# An antibody Fv against a Bacillota S1 domain protein

The target was an S1 RNA-binding domain-containing protein from Bacillota.

Target sequence: MSIEVGNKLKGKVTGIKKFGAFVELPEGKSGLVHISEVADNYVEKVEDHLSVGDEVEVKVLSIADDGKISLSIKKAKDRPR

Starting Fv, numbered sequentially along each chain: VH: EVQLVESGGGLVQPGGSLRLSCAASGFTFSDYDMSWVRQAPGKGLEWVSVIPEDGSTFYADSVKGRFTISRHNSKNTLYLQMNSLRAEDTAVYYCARLEPPDVVWGQGTTVTVSS VL: DIVMTQSPSFLSASVGDRVTITCRASQGDDDLMIAWYQQKPGKAPKLLIYAISYLGSGVPSRFSGSGSGTEFTLTISSLQPEDFATYYCQQGFMMPHQTFGQGTKLEIK

The two are predicted to dock like this:
Amino acid sequence: MSIEVGNKLKGKVTGIKKFGAFVELPEGKSGLVHISEVADNYVEKVEDHLSVGDEVEVKVLSIADDGKISLSIKKAKDRPR
Amino acid sequence: EVQLVESGGGLVQPGGSLRLSCAASGFTFSDYDMSWVRQAPGKGLEWVSVIPEDGSTFYADSVKGRFTISRHNSKNTLYLQMNSLRAEDTAVYYCARLEPPDVVWGQGTTVTVSS
Amino acid sequence: DIVMTQSPSFLSASVGDRVTITCRASQGDDDLMIAWYQQKPGKAPKLLIYAISYLGSGVPSRFSGSGSGTEFTLTISSLQPEDFATYYCQQGFMMPHQTFGQGTKLEIK
């Protein structure tokens, strides 16, 4: 699956910050899962839900003008039509 | 197009109650956390409340116990029940979908709490 | 609570100028949840930057954010006429006890 808005990809958590988690994507790319995108429930601390090295499925939310990639774990979940 | 439209604001005396509504359209409402944010005249923004998609509720300390956030997903509507209103609750109240990068705000509804 | 102090409070600049607005947190570290908003009179705020340096949707790349520790900046690389507005920084985006800077009013000469 290519890195395009709306696509789901597998990635690996490479960093944890208070505002979210950095995720390594294919071809050496990286993106951010914002804390609001970590889980369906309210997340107080990213580190309570994710650890460096975790493999996660993410949905590409946007690719900004500066090339930064925004991701979601919560929206990568399969949802019935 | 994604839209949020607030209603229910008005003039109320201290100790009174109001119920704010926010009609959402253009997105799958049940998939998003929804928030109320307010702005007092001449002041910055203040977060009031959030209701995640799982239905749990969270409040700023300044409103806890007096305000109740709720949602009716089949009606695409967010609510804020405001009880025991105080002068410091006077503000424009915004309904917001604050999940970046596609953050959406309504135009706001004005609540004035005055004797 | 974390107090956010913006500087300058007022800024006048010409179209094409590079503009920098600074926000200082009273405490914190490199991973504060920093966001920047643009607000025009009578309008709801618009998200410009979240997570220190990530652009909001549809925000042109002339806007950028940076910072670490307790000091964070919003930069407009080439000021456009539509950039007249008040700018707010914020820490604690979406979390309880969020705090906002007092605002910077940007006027175009």

All structures and binding outcomes here were computed, not measured experimentally.

## CDR-L1 and the third loops

Design 1 made the changes VL Leu32Val/Phe93Leu. VL Leu32 had grazed target Phe19, and VL Phe93 had rested against target His34. The design was expected to bind about as well as the starting Fv, which remained the template. VL Val32 found no lasting contact and VL Leu93 only brushed His34, suggesting that neither original contact was critical.

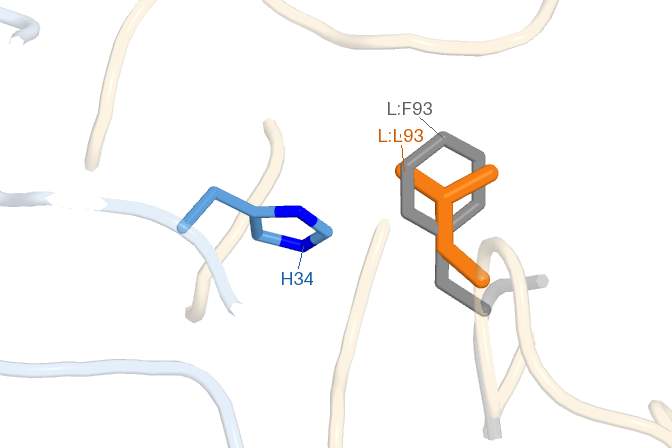
VL Phe93Leu beside target His34, with the old side chain in gray, the new one in orange and target residues in blue. Each close-up shows one of several predicted models, with close polar atoms joined by dashes; the discussion ignores those that don't recur across predictions.

Design 2 combined VH Pro101Ser with VL Met95Gln. The proline had lain against target Leu61, the methionine against target Tyr42 and Glu44. Expected to be a stronger binder, this became the template. VH Ser101 lightly touched target Ser62, and VL Gln95 skimmed target Ile35 and Tyr42. VH Pro100 now met target Glu37, while VH Glu99 lost both its like-charge approach to Glu37 and its salt bridge to target Lys74. A more flexible CDR-H3 may have settled better, but neither change was tested alone.

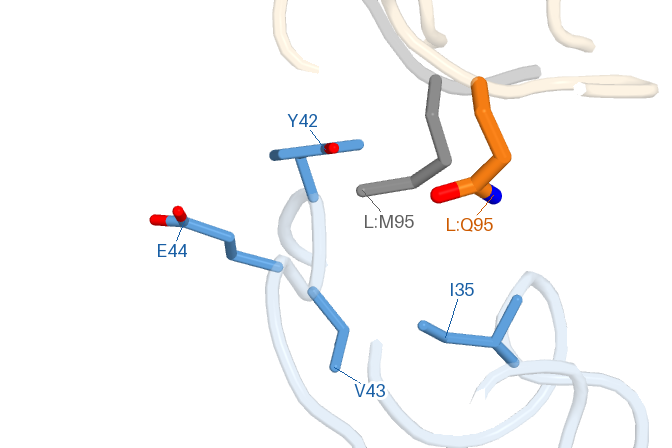
VL Met95Gln with target Ile35, Tyr42, Val43 and Glu44.

## CDR-H2 and the light-chain loops

In design 3, VH Glu53Asp/VL Leu32Tyr replaced a glutamate salt-bridged to target Lys74 and the leucine at the edge of target Phe19. The result was expected to be a weaker binder and was set aside. The aspartate kept the bridge and the tyrosine still grazed Phe19, so the contacts offered no explanation.

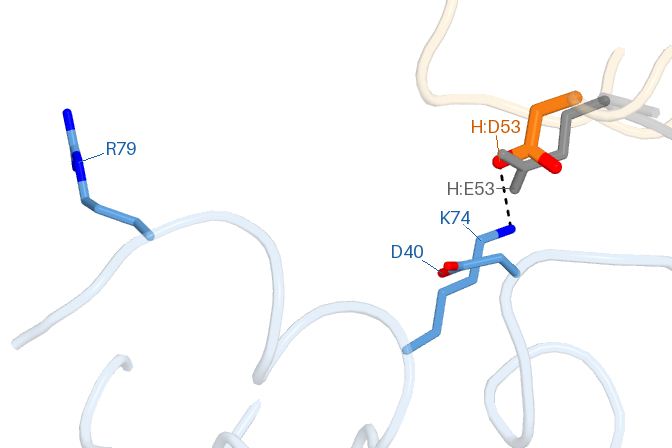
VH Glu53Asp with target Asp40, Lys74 and Arg79.

Design 4 tried VL Ser53Ala/Leu55Pro. The serine had hydrogen-bonded to target Lys68, including through the backbone, and the leucine had covered target Ala64, Asp65 and Asp66. A weaker binder was expected, so the template stood. VL Ala53 made only faint contact with Lys68, VL Pro55 lay against Ala64 and Lys68, and VL Ser61 lost its hydrogen bonds to Asp65. Removing a hydroxyl and constraining the backbone probably loosened this polar network.

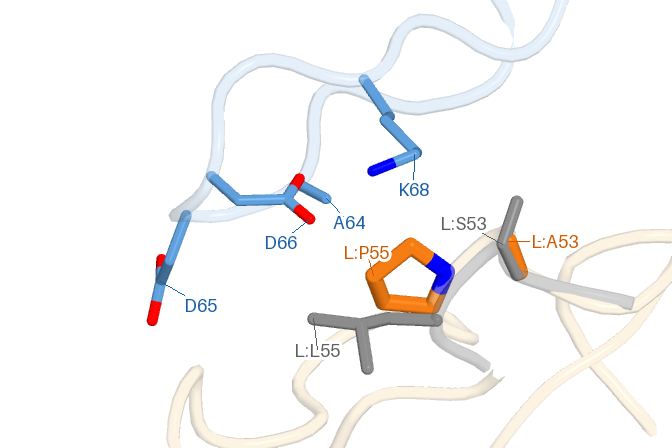
VL Ser53Ala/Leu55Pro with target Ala64, Asp65, Asp66 and Lys68.

Design 5 carried VL Asp29Asn/Tyr54Phe. The aspartate had formed a salt bridge with target Lys18, and the tyrosine had leaned on target Leu32 and Lys68. This pair was expected to make a weaker binder and was dropped. VL Phe54 kept its neighbours and also reached target Phe22, whereas VL Asn29 held no stable contact. The missing charge pair was the likelier cause, though the tyrosine's hydroxyl may also have mattered.

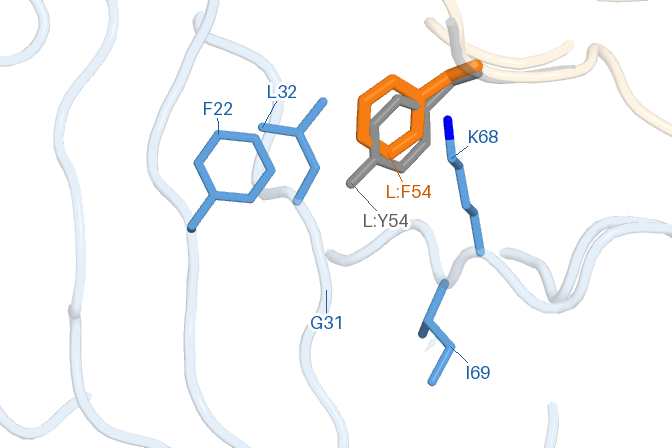
VL Tyr54Phe with target Phe22, Gly31, Leu32, Lys68 and Ile69.

Design 6, VH Pro52Trp/VL Phe93Ser, altered residues that only just reached target Tyr42 and His34, respectively. Expected binding was essentially unchanged, and the template was kept. The tryptophan spread over target Asn41 and Tyr42, and the serine stayed marginal at His34. VH Asp31 and VH Asp33 gained salt bridges to target Arg81 and Lys74, but VH Asp54 lost its hydrogen bond to the Tyr42 backbone. Gains and losses may have cancelled.

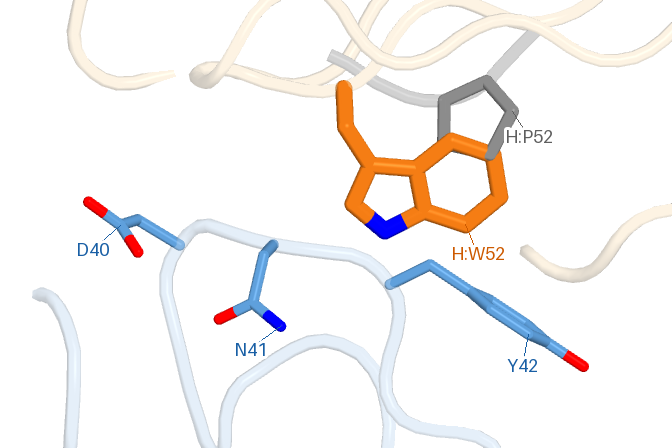
VH Pro52Trp with target Asp40, Asn41 and Tyr42.

Design 7 paired VH Glu53Asp with VH Thr57Ile. The glutamate had bridged to target Lys74, while the threonine had no regular target partner. The design was expected to be a stronger binder and took over as the template. VH Asp53 preserved the bridge and VH Ile57 made no lasting contact, leaving both the gain and each change's share of it unexplained.

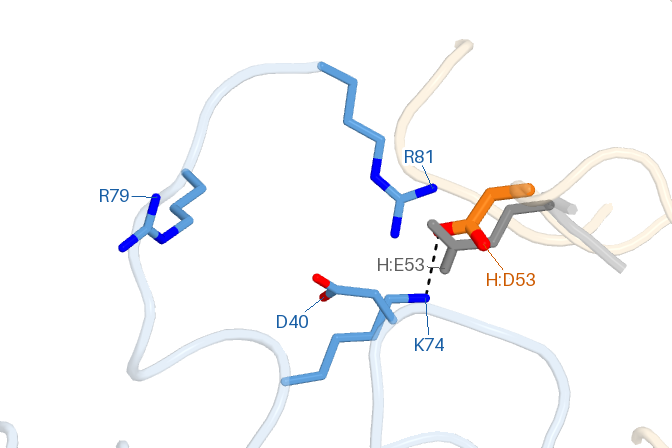
VH Glu53Asp with target Asp40, Lys74, Arg79 and Arg81.

## The Phe19 region and the hydrogen bonds at Tyr42 and Ser70

Design 8 made VL Leu32Tyr alone, replacing the leucine that brushed target Phe19. It was expected to be a weaker binder and was not kept. The tyrosine had no consistent target contact, so its bulk may have disturbed CDR-L1 itself. This also made it the likelier source of the loss in design 3.

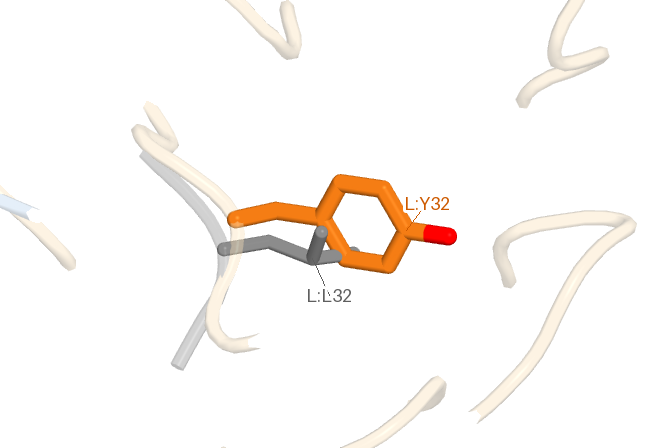
VL Leu32Tyr, with no target residue near enough to draw.

Design 9 introduced VL Asp31Lys/Ala51Phe. Both old residues had sat against target Phe19, and the aspartate had also paired with target Lys17. A far weaker binder was expected, and both changes were discarded. No reliable bound structure emerged. Plausibly, the lysine was repelled by target Lys17 and Lys18, the new ring crowded Phe19, or both.

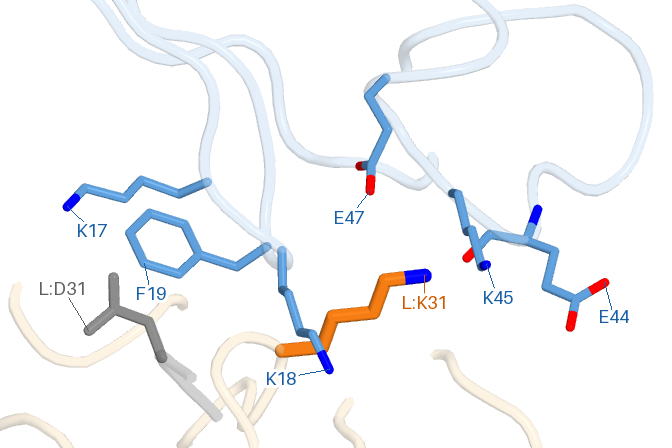
VL Asp31Lys, overlaid on the template's pose, with target Lys17, Lys18, Phe19, Glu44, Lys45 and Glu47.

Design 10 tested VH Asp54Asn/VL Tyr50Phe. The aspartate had nestled against target Asn41 and Tyr42, hydrogen-bonding to the latter's backbone. The framework tyrosine had touched target His34 and hydrogen-bonded to target Ser70. The template stayed, since this design was expected to be a weaker binder. VH Asn54 bonded to Asn41 instead, and VL Phe50 merely skimmed target Leu32, His34 and Ser70. The lost hydrogen bonds probably outweighed gains elsewhere, such as one between VH Ser101 and target Ser62.

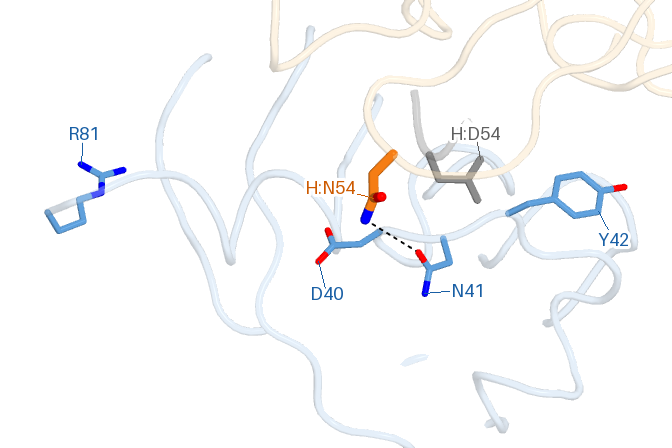
VH Asp54Asn with target Asp40, Asn41, Tyr42 and Arg81.

In design 11, VL Leu32Gln/Tyr50Ser exchanged the leucine near target Phe19 and the tyrosine spanning target His34 and Ser70. It was expected to be a much weaker binder and went no further. Its docking was too uncertain to assign contacts. Serine was probably too short to replace the tyrosine, although the glutamine could also have unsettled CDR-L1.

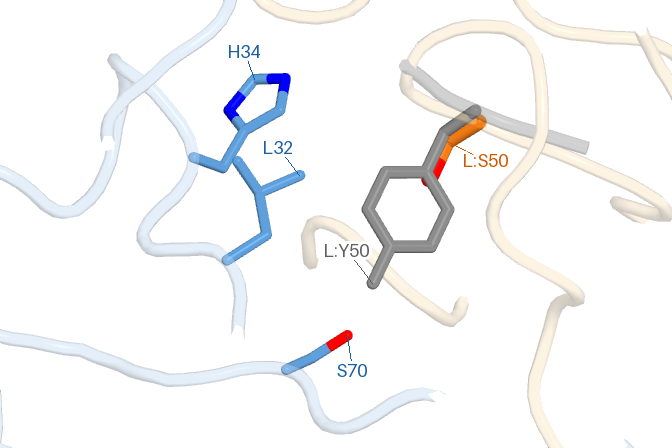
VL Tyr50Ser with target Leu32, His34 and Ser70.

Design 12 consisted of VL Leu32Ile, again at the fringe of target Phe19. The expectation was a weaker binder, so leucine stayed. Isoleucine made no persistent target contact. Loop shape may have mattered here, but branching near the backbone was an incomplete explanation, since valine had been tolerated alongside VL Phe93Leu.

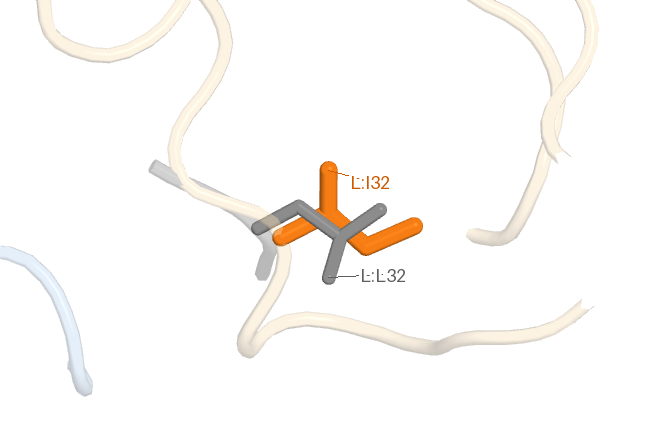
VL Leu32Ile, with no target residue within drawing range.

## Around His34 and CDR-L2

Design 13 made the single change VL Met33Asp. The methionine had lain across target Lys18, Phe19 and Ile35. This design was expected to be a stronger binder and became the template. The aspartate stayed against Phe19 and hydrogen-bonded to target His34. VH Ser101 gained a hydrogen bond to target Ser62, and VH Glu99 a salt bridge to target Lys75, though it also neared target Glu37 again. A short carboxylate probably suited the histidine and nearby lysines better than a flexible hydrophobic chain.

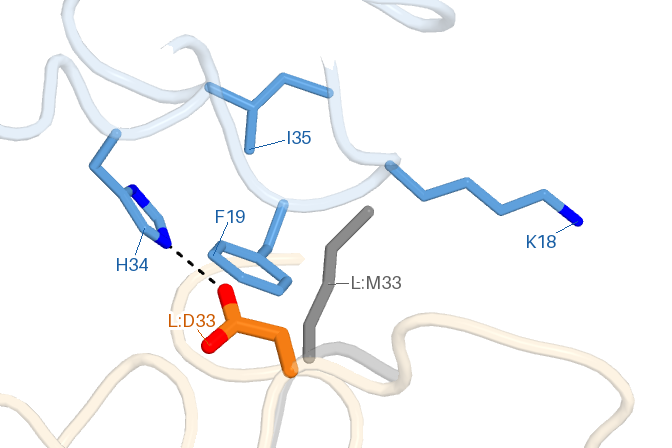
VL Met33Asp with target Lys18, Phe19, His34 and Ile35.

Design 14 applied VL Ala51Leu/Leu55Tyr. The alanine had abutted target Phe19, and the leucine target Ala64 and Asp66. Expected to be a far weaker binder, it did not replace the template. VL Leu51 reached target Phe19 and Leu32, but VL Tyr55 retained only Ala64. VL Asp33 slipped off Phe19, VL Asp31 off target Lys17, and VH Ser101 lost its bond to target Ser62. The added bulk may have pushed the surfaces apart, echoing design 9, which also enlarged VL Ala51.

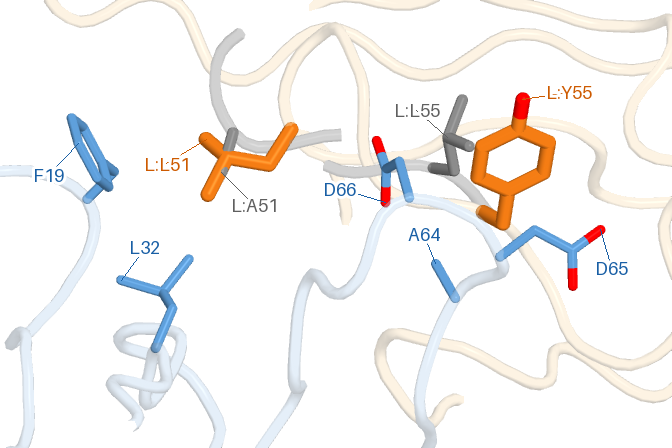
VL Ala51Leu/Leu55Tyr with target Phe19, Leu32, Ala64, Asp65 and Asp66.

Design 15 was VL Gln95Arg. The glutamine had loosely touched target His34, Ile35, Tyr42 and Val43. Neither a stronger nor a weaker binder was expected, and glutamine was retained. The arginine lay against Ile35 and Tyr42 and hydrogen-bonded to Tyr42 and the Val43 backbone, while VL Ser53 lost a hydrogen bond to target Lys68. That loss, or the cost of ordering a long charged side chain, may have offset the new bonds.

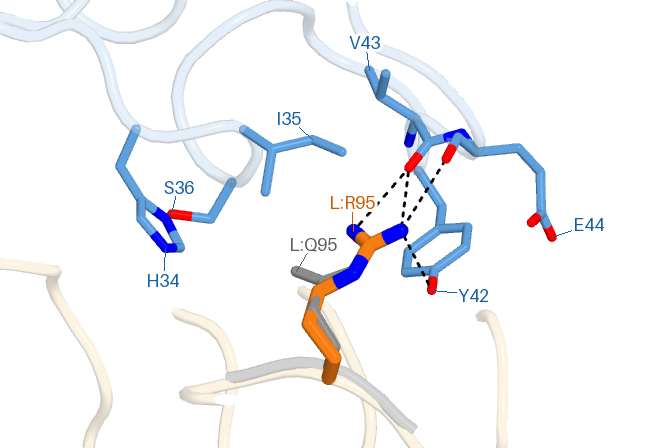
VL Gln95Arg with target His34, Ile35, Ser36, Tyr42, Val43 and Glu44.

## The whole interface

Design 13 was the best overall, carrying VH Glu53Asp/Thr57Ile/Pro101Ser and VL Met33Asp/Met95Gln. It was expected to be a much stronger binder than the starting Fv, and its interface was modelled with confidence.

Final sequence: VH: EVQLVESGGGLVQPGGSLRLSCAASGFTFSDYDMSWVRQAPGKGLEWVSVIPDDGSIFYADSVKGRFTISRHNSKNTLYLQMNSLRAEDTAVYYCARLEPSDVVWGQGTTVTVSS VL: DIVMTQSPSFLSASVGDRVTITCRASQGDDDLDIAWYQQKPGKAPKLLIYAISYLGSGVPSRFSGSGSGTEFTLTISSLQPEDFATYYCQQGFMQPHQTFGQGTKLEIK

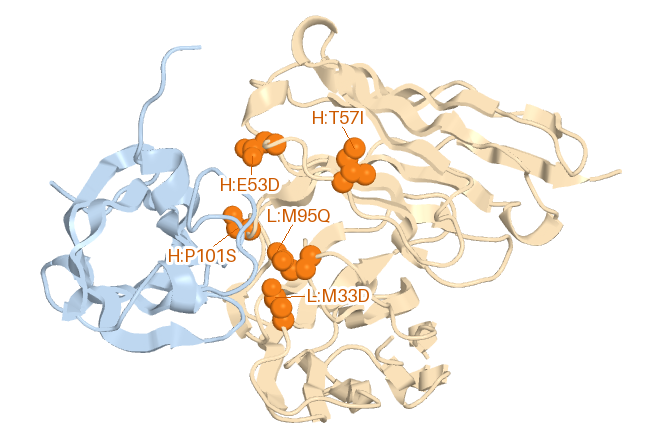
The final complex, with the target in pale blue, the binder in pale orange and side chains that differ from the start as orange spheres.

The predictions favored acidic side chains facing the target's basic patches. VL Asp29 and Asp31 met target Lys17 and Lys18, while VH Asp31, Asp33, Asp53 and Glu99 served target Lys74, Lys75 and Arg81. They also favored well-placed hydrogen bonds: VL Asp33 to target His34, VL Tyr50 to target Ser70, VL Ser53 to target Lys68, VL Ser61 to target Asp65, and VH Asp54 to the target Tyr42 backbone.

For packing, the favored design kept a small VL Ala51 against target Phe19, an aromatic VL Tyr54 over target Phe22 and Leu32, VL Leu55 at target Ala64, and VH Phe58 and VL Pro96 around target Tyr42. VL positions 93 and 95 appeared more permissive.

The predictions argued against tyrosine or isoleucine at VL 32. On the less certain evidence of paired changes, they also disfavored enlarging VL Ala51, replacing VL Leu55 with proline or tyrosine, removing the hydroxyl or ring of VL Tyr50, and neutralizing or reversing the acidic charges of CDR-L1.